The target is a UPF0033 domain-containing protein from Gluconobacter.

Target sequence: MTKNDINVLDVRHLICPMTTVHVRLRLDNMTSGEVINILVKGEEPRRNVASSIRSLGHEILETSGTSEAAEDYCFRVVKA

Starting minibinder sequence: SRKKRRRIRELIRFALNFAQQIEDKLDNGEASDDELELMADQLEDLADILKEQADDDEEEEVRRVVRRANRVIARVRAQ

Computed backbone of the complex, before any changes:
């Protein structure tokens, strides 16, 4: 549950490359050590977002499915 | 700064690639009107982000990219 951590970026409504654009912009504006939950939809955005986060040097703590039928995924990410 | 310049250049690359993808779909007739409208809306959002993020050093390049993006958007919306 992310009830106590309200730092959420929902990009499920976007298509590539807009998903990675918004993820990068949010992470760029965060302070090192901050945590964010990033919601993505679909296998292609899941792979692209994860790759972008890692290539920028941030850490993915956890990847979880939020809905099997909708292919919703949540990345829990620490800003480097 | 070096990070800001790298971010702007990456956004420029994204915008050029996205504009090209839309043009390809228009030329080939491979996308529905609804898909093209969604892509155009997002390209417009990206053009706005570029204008907001750019500083004096990238202003001319961003202006050119935004012009191309707007031309592509107009093509989608005119069909």
């Amino acid at each position: 549950m992310t009830k106590n951590d309200i730092n959420v970026l929902d990009v499920r409504h976007l298509i590539c490359p807009m998903t990675t654009v918004h993820v990068r912009l949010r992470l760029d504006n965060m302070t090192s050590g901050e945590v964010i939950n990033i919601l993505v939809k679909g296998e292609e955005p899941r792979r692209n977002v994860a790759s972008s986060i890692r290539s920028l040097g941030h850490e993915i703590l956890e990847t979880s499915g939020t809905s099997e039928a909708a292919e919703d995924y949540c990345f829990r990410v620490v800003k480097a | 700064s070096r990070k800001k310049r790298r971010r702007i250049r990456e956004l420029i690359r994204f915008a050029l690639n996205f504009a090209q993808q839309i043009e390809d779909k228009l030329d080939n007739g491979e996308a529905s009107d609804d898909e093209l409208e969604l892509m155009a809306d997002q390209l417009e959002d990206l053009a706005d982000i570029l204008k907001e993020q750019a500083d004096d050093d990238e202003e001319e390049e961003v202006r050119r990219v935004v012009r191309r993006a707007n031309r592509v958007i107009a093509r989608v919306r005119a069909q």

All structures and binding outcomes here are computed predictions, with no experimental measurement behind them.

The first variant, D45M, replaces an acid in the binder's second helix with a flexible hydrophobic side chain. The starting design, which serves as the reference, has no reliable placement on the target, so D45 has no assignable partner. The swap is predicted to hurt binding and is dropped. The variant's placement is also uncertain, leaving no contacts to explain the loss.

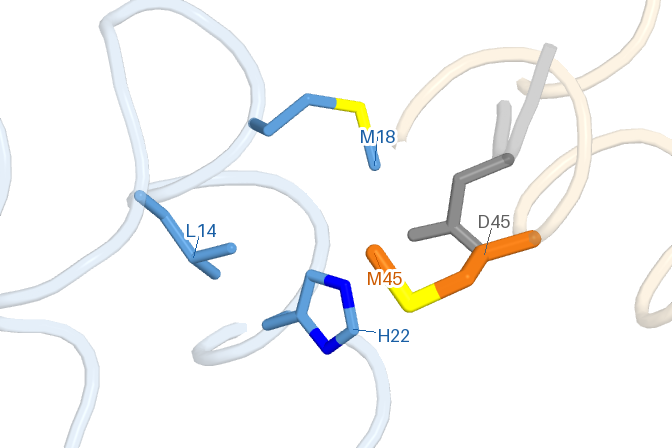
D45M, with the old side chain in gray, the new one in orange, and target residues L14, M18 and H22 in blue. Each close-up shows one of several predicted models, with close polar atoms joined by dashes; the description keeps to bonds found in a majority of the models.

F14Y/D45Y/Q53F adds a hydroxyl to a ring in the first helix and puts two new aromatic rings on the second, all at positions without established contacts. Computed affinity declines relative to the reference. The binder still finds no definite site, and the decline cannot be assigned to any one swap.

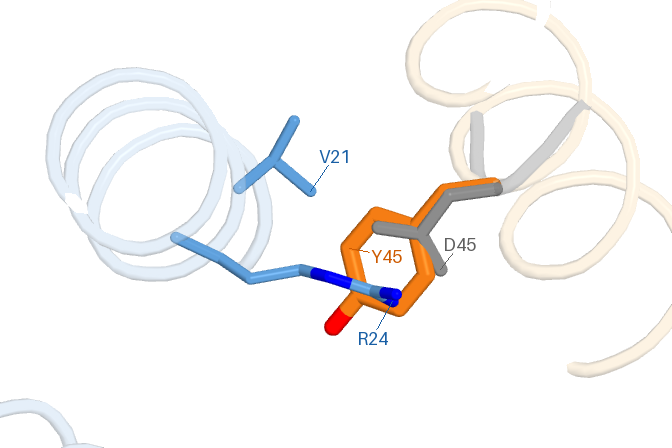
D45Y with target V21 and R24, the old binder superimposed on the new pose.

Q42N shortens a second-helix amide, whose partners are unknown, by one methylene. In the model, this makes the binder bind the target worse. No dependable arrangement emerges to show why.

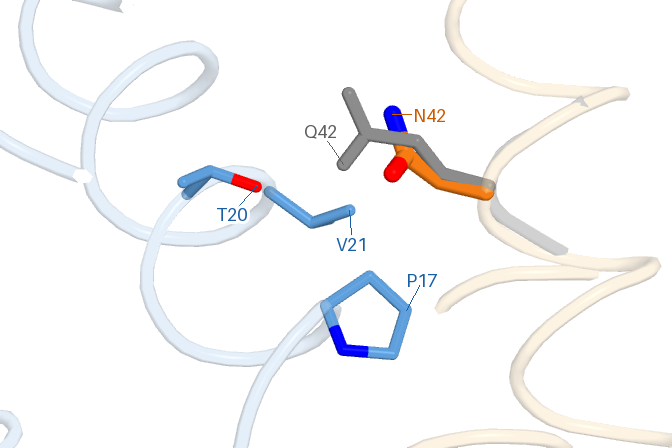
Q42N with target P17, T20 and V21, the old binder superimposed on the new pose.

E10D/Q42S/L46F shortens an acid in the first helix and, in the second, trades an amide for a small hydroxyl and a leucine for an aromatic ring. None of the old residues can be placed against the target. The prediction is a probable impairment. The complex remains ill defined, and the result speaks only for the three swaps together.

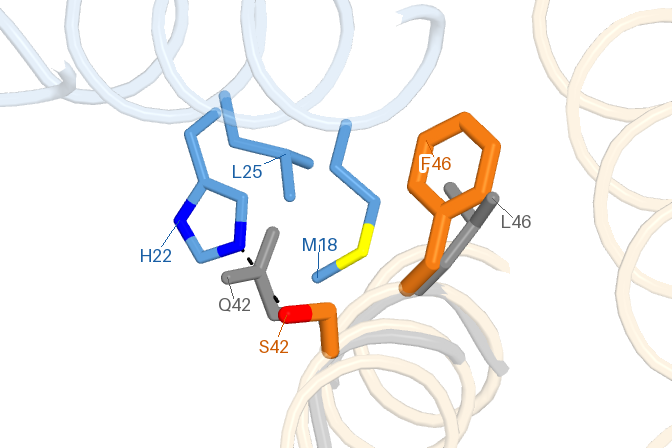
Q42S and L46F with target M18, H22 and L25, the old binder superimposed on the new pose.

L46P puts proline in place of the same leucine, still without known partners. Predicted affinity shows a decline from the reference. There are no trustworthy contacts to compare, but proline lacks the backbone amide hydrogen used in helical hydrogen bonding and may disturb the second helix.

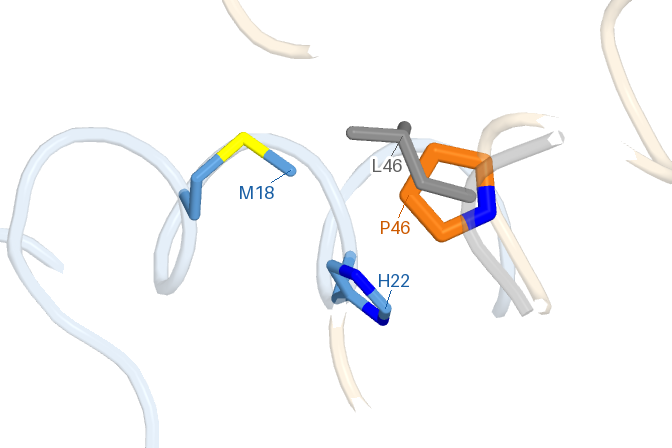
L46P with target M18 and H22, the old binder superimposed on the new pose.

Q42L exchanges the unplaced glutamine for a branched hydrocarbon. For modelled binding to the target, the swap is detrimental, and the starting design remains the reference. Added hydrophobicity at this position does not settle the binder on a site, and the cause of the decline is unclear.

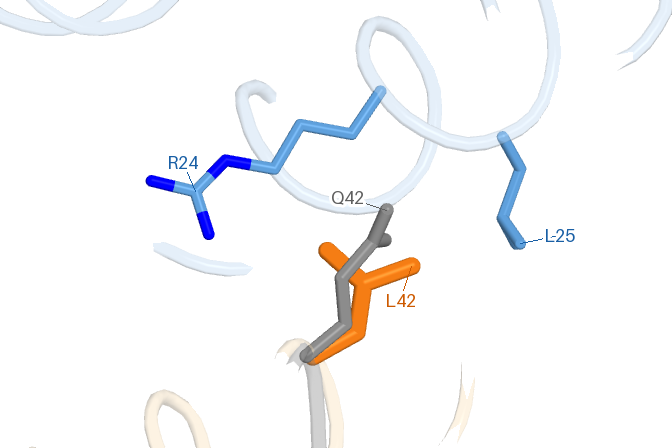
Q42L with target R24 and L25, the old binder superimposed on the new pose.

A69M lengthens a small side chain in the third helix, again with no assignable contacts. The swap is predicted to help binding greatly, and the variant becomes the reference. The binder now takes a defined position, with its first two helices against the target, yet M69 makes no lasting target contact. The gain is presumably indirect, perhaps through better packing among the binder's own helices.

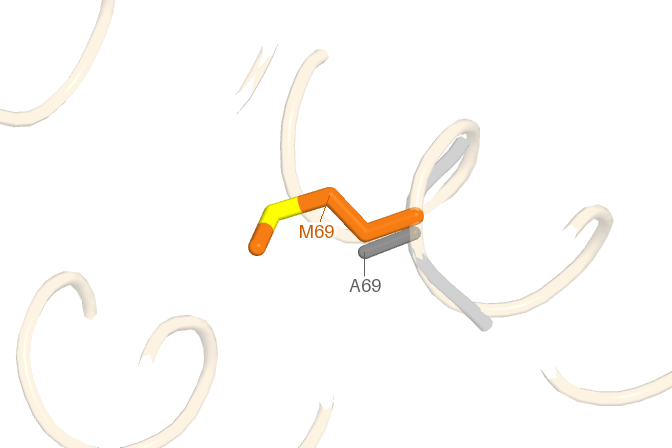
A69M, with no target residue near enough to be drawn.

E10D/F14M/E59R changes two helices of this new reference. In the first, binder E10 forms a salt bridge with target R24, and binder F14 lies against target P17, T20 and V21; E59, in the third, has no regular partner on the target. In silico, affinity improves, and all three swaps are carried forward. D10 keeps the salt bridge, M14 touches P17 and V21 but not T20, and R59 remains unengaged. Binder R6 also comes near the like-charged R24. Flexible methionine may fit this surface better than a rigid ring, but no swap can be credited separately.

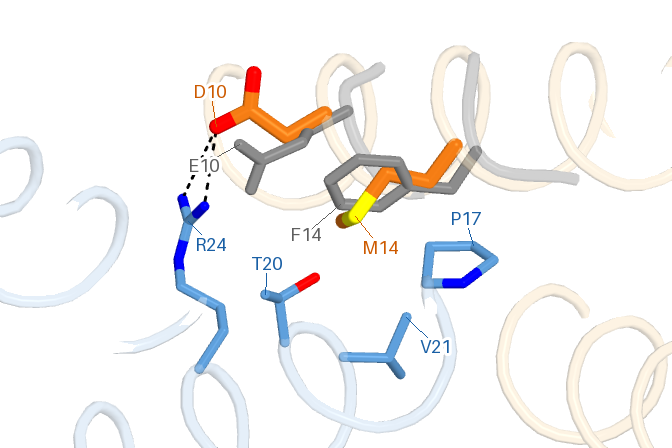
F14M and E10D with target P17, T20, V21 and R24.

L11M replaces a first-helix leucine that rests on target V21. The computed verdict is a probable impairment, and a large one. M11 meets target L25 instead of V21. Since both side chains are hydrophobic, shape is the likely issue: branched leucine appears to fit against the valine in a way that the longer, unbranched methionine does not.

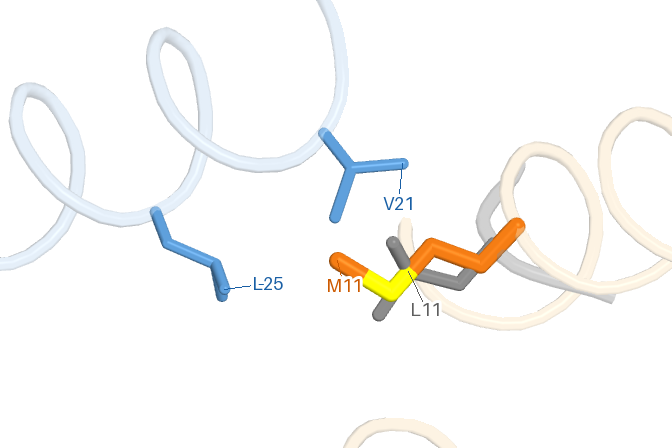
L11M with target V21 and L25.

L46E introduces an acid where the binder's leucine covers target M18 and V21. Predicted affinity falls far below that of the reference. The binder no longer has a reliable position at all. Burying a carboxylate against two nonpolar side chains would strip it of water without offering a countercharge, which probably explains the loss.

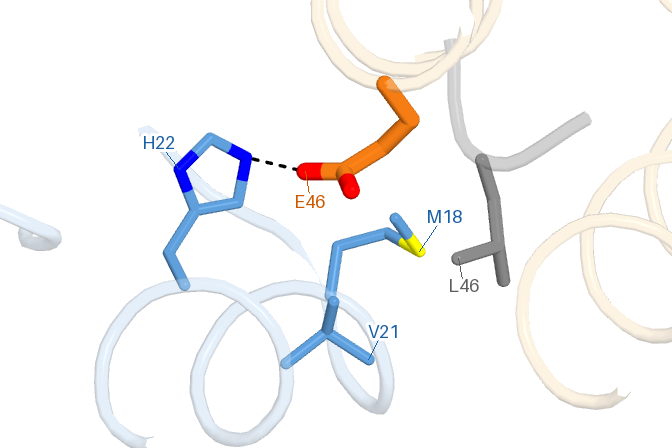
L46E with target M18, V21 and H22.

D33S removes a negative charge from a second-helix position that has no consistent contact with the target. For predicted binding, the swap is about neutral, and the reference keeps D33. Serine finds no steady partner either, suggesting that this charge matters little to recognition.

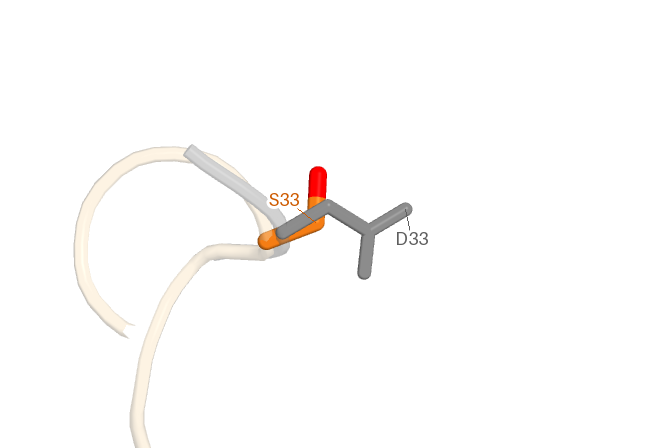
D33S, with no target residue near enough to be drawn.

R6W puts a large aromatic ring in place of the first-helix arginine that sits close to the positive charge of target R24. The swap is predicted to hurt binding severely. W6 lies against R24 and the like-charge pairing is gone, but binder R7 loses its own packing against R24. The tryptophan may displace a neighbour whose contact is worth more than any relief from repulsion.

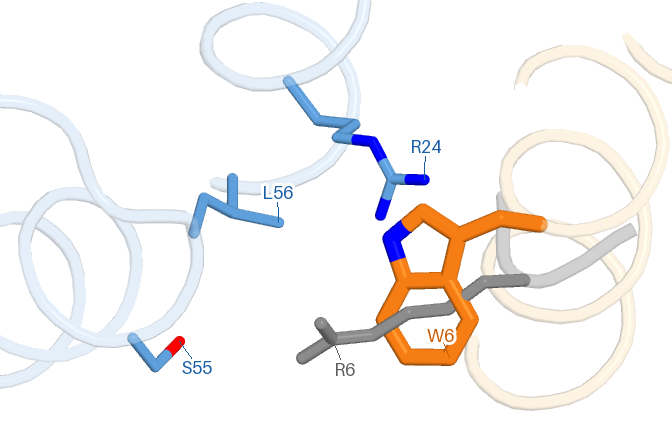
R6W with target R24, S55 and L56.

F18H alters a first-helix ring that touches target P17, in a loop, and the adjacent helical M18. In silico, affinity declines steeply relative to the reference. H18 retains the proline contact and loses the methionine. The smaller, more polar imidazole is probably a poor substitute for a phenyl ring on this nonpolar patch.

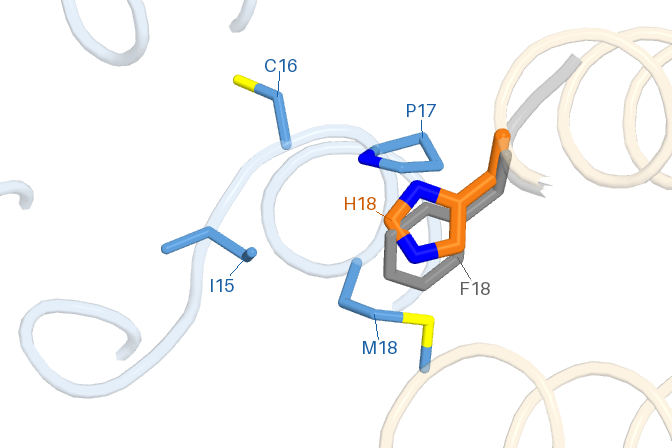
F18H with target I15, C16, P17 and M18.

Q42S, now made alone, shortens a glutamine that contacts target L14, I15 and M18 and hydrogen bonds to the backbone of I15. The model has this variant binding the target better, and it becomes the reference. S42 still touches I15 and M18, but gives up L14 and the hydrogen bond. Binder M14 also loses target P17, and binder F18 loses target M18. These losses do not explain a gain, though a small residue may let the helix sit with less strain. The same swap was part of an unfavourable combination in the starting design, so a group's result need not hold for one member in another background.

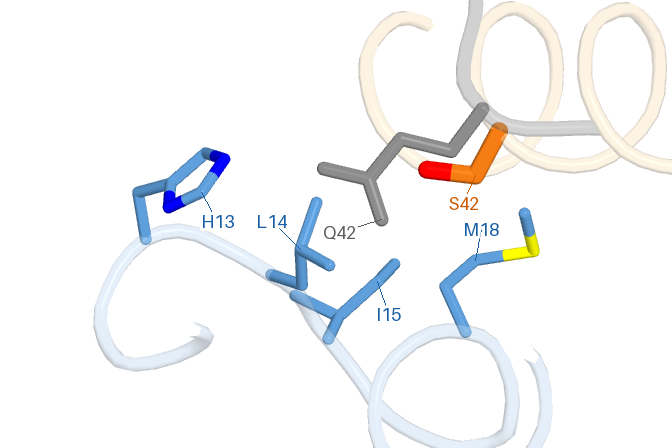
Q42S with target H13, L14, I15 and M18.

S42D places a carboxylate where that serine meets target I15 and M18. The calculation points to a probable impairment, so serine stays. D42 touches only M18, and binder L38 also loses its contact with I15. A charge that prefers water seems to draw this part of the second helix away from the target's hydrophobic loop residue.

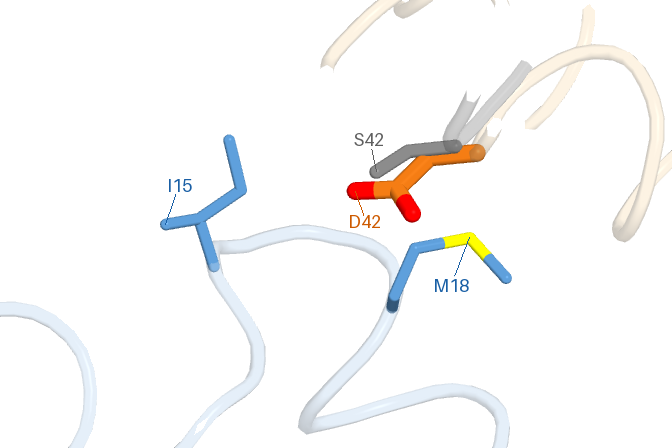
S42D with target I15 and M18.

K3E/D10N/D45P reverses the charge of a lysine that grazes target R24, neutralizes the aspartate bridged to R24, and puts proline at a second-helix position that just brushes target M18. Modelled affinity shows a large decline from the reference. The binder's placement becomes uncertain again. Loss of the salt bridge and distortion of the helix are both plausible causes, but the three swaps cannot be disentangled.

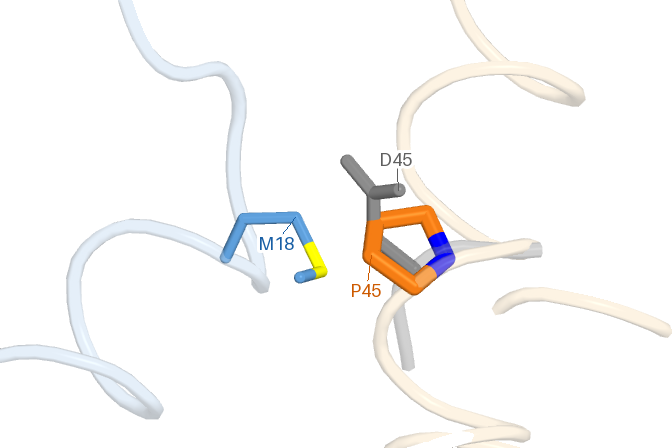
D45P with target M18, the variant superimposed on the earlier design's pose.

R7H replaces a first-helix arginine that lies along target R24 and D28 and forms a salt bridge with D28. For predicted binding, the swap is detrimental. H7 only skims target R24, L25 and D28, and binder R6 is no longer close to R24. Histidine, shorter and mostly uncharged, probably lacks both the reach and the charge to hold D28.

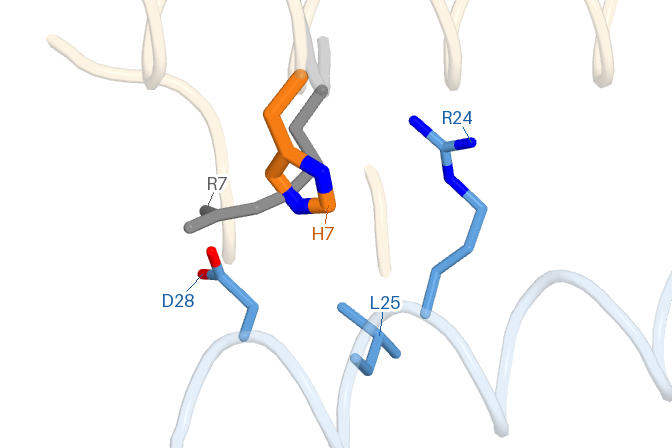
R7H with target R24, L25 and D28.

R7Y puts a larger, neutral ring in place of the same arginine, the partner of target R24 and D28. The swap is predicted to hurt binding greatly. Y7 presses against target R24 and L25 but leaves D28 altogether, and binder R6 again parts from R24. Both replacements lose the salt bridge, which suggests that ring packing cannot make up for charge pairing here.

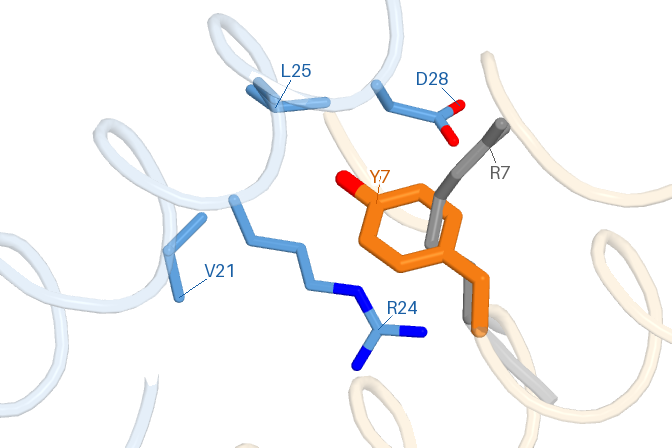
R7Y with target V21, R24, L25 and D28.

The best design overall is E10D/F14M/Q42S/E59R/A69M, which has a confidently modelled interface and is predicted to bind far better than the starting design.

Final sequence: SRKKRRRIRDLIRMALNFAQQIEDKLDNGEASDDELELMADSLEDLADILKEQADDDEREEVRRVVRRMNRVIARVRAQ

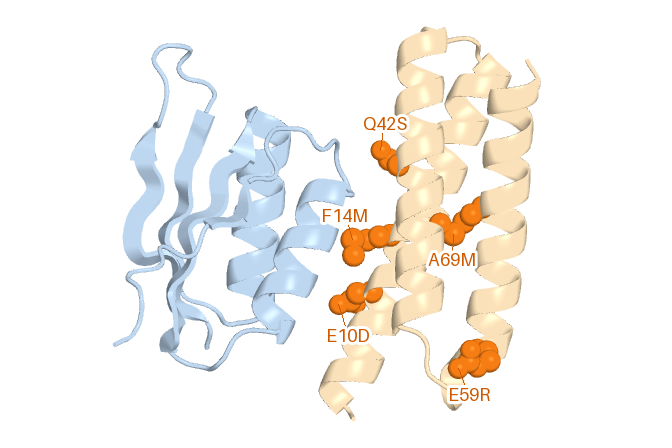
The whole final complex, with the target in pale blue, the binder in pale orange, and side chains that differ from the start as orange spheres.

The predictions favor a binder that lays two helices across the target's nonpolar stretch of I15, P17, M18, V21 and L25. From the first helix, L11 and M14 cover target V21, and F18 covers P17. From the second, L38 meets target I15, S42 meets I15 and M18, L46 spans M18 and V21, I49 spans V21 and L25, and Q53 rests on L25. Among the residues tried in the defined complex, the preferences are branched leucine at binder positions 11 and 46, a nonpolar ring at 18, and a small, uncharged side chain at 42.

Beside this stretch, the models favor complementary charges: a long, positive arginine at binder position 7 for target D28, and an acid at position 10 for target R24, although the acid was never changed alone. Away from the interface they strongly favor methionine at 69, possibly as support for the fold.

The predictions argue against acids at binder positions 42 and 46, histidine at 18, methionine at 11, and rings in place of the arginines at 6 and 7. Proline in the second helix is probably best avoided too. A new contact appears to be a poor bargain on this target when it costs the binder its fit against V21 or the hold of R7 on R24 and D28.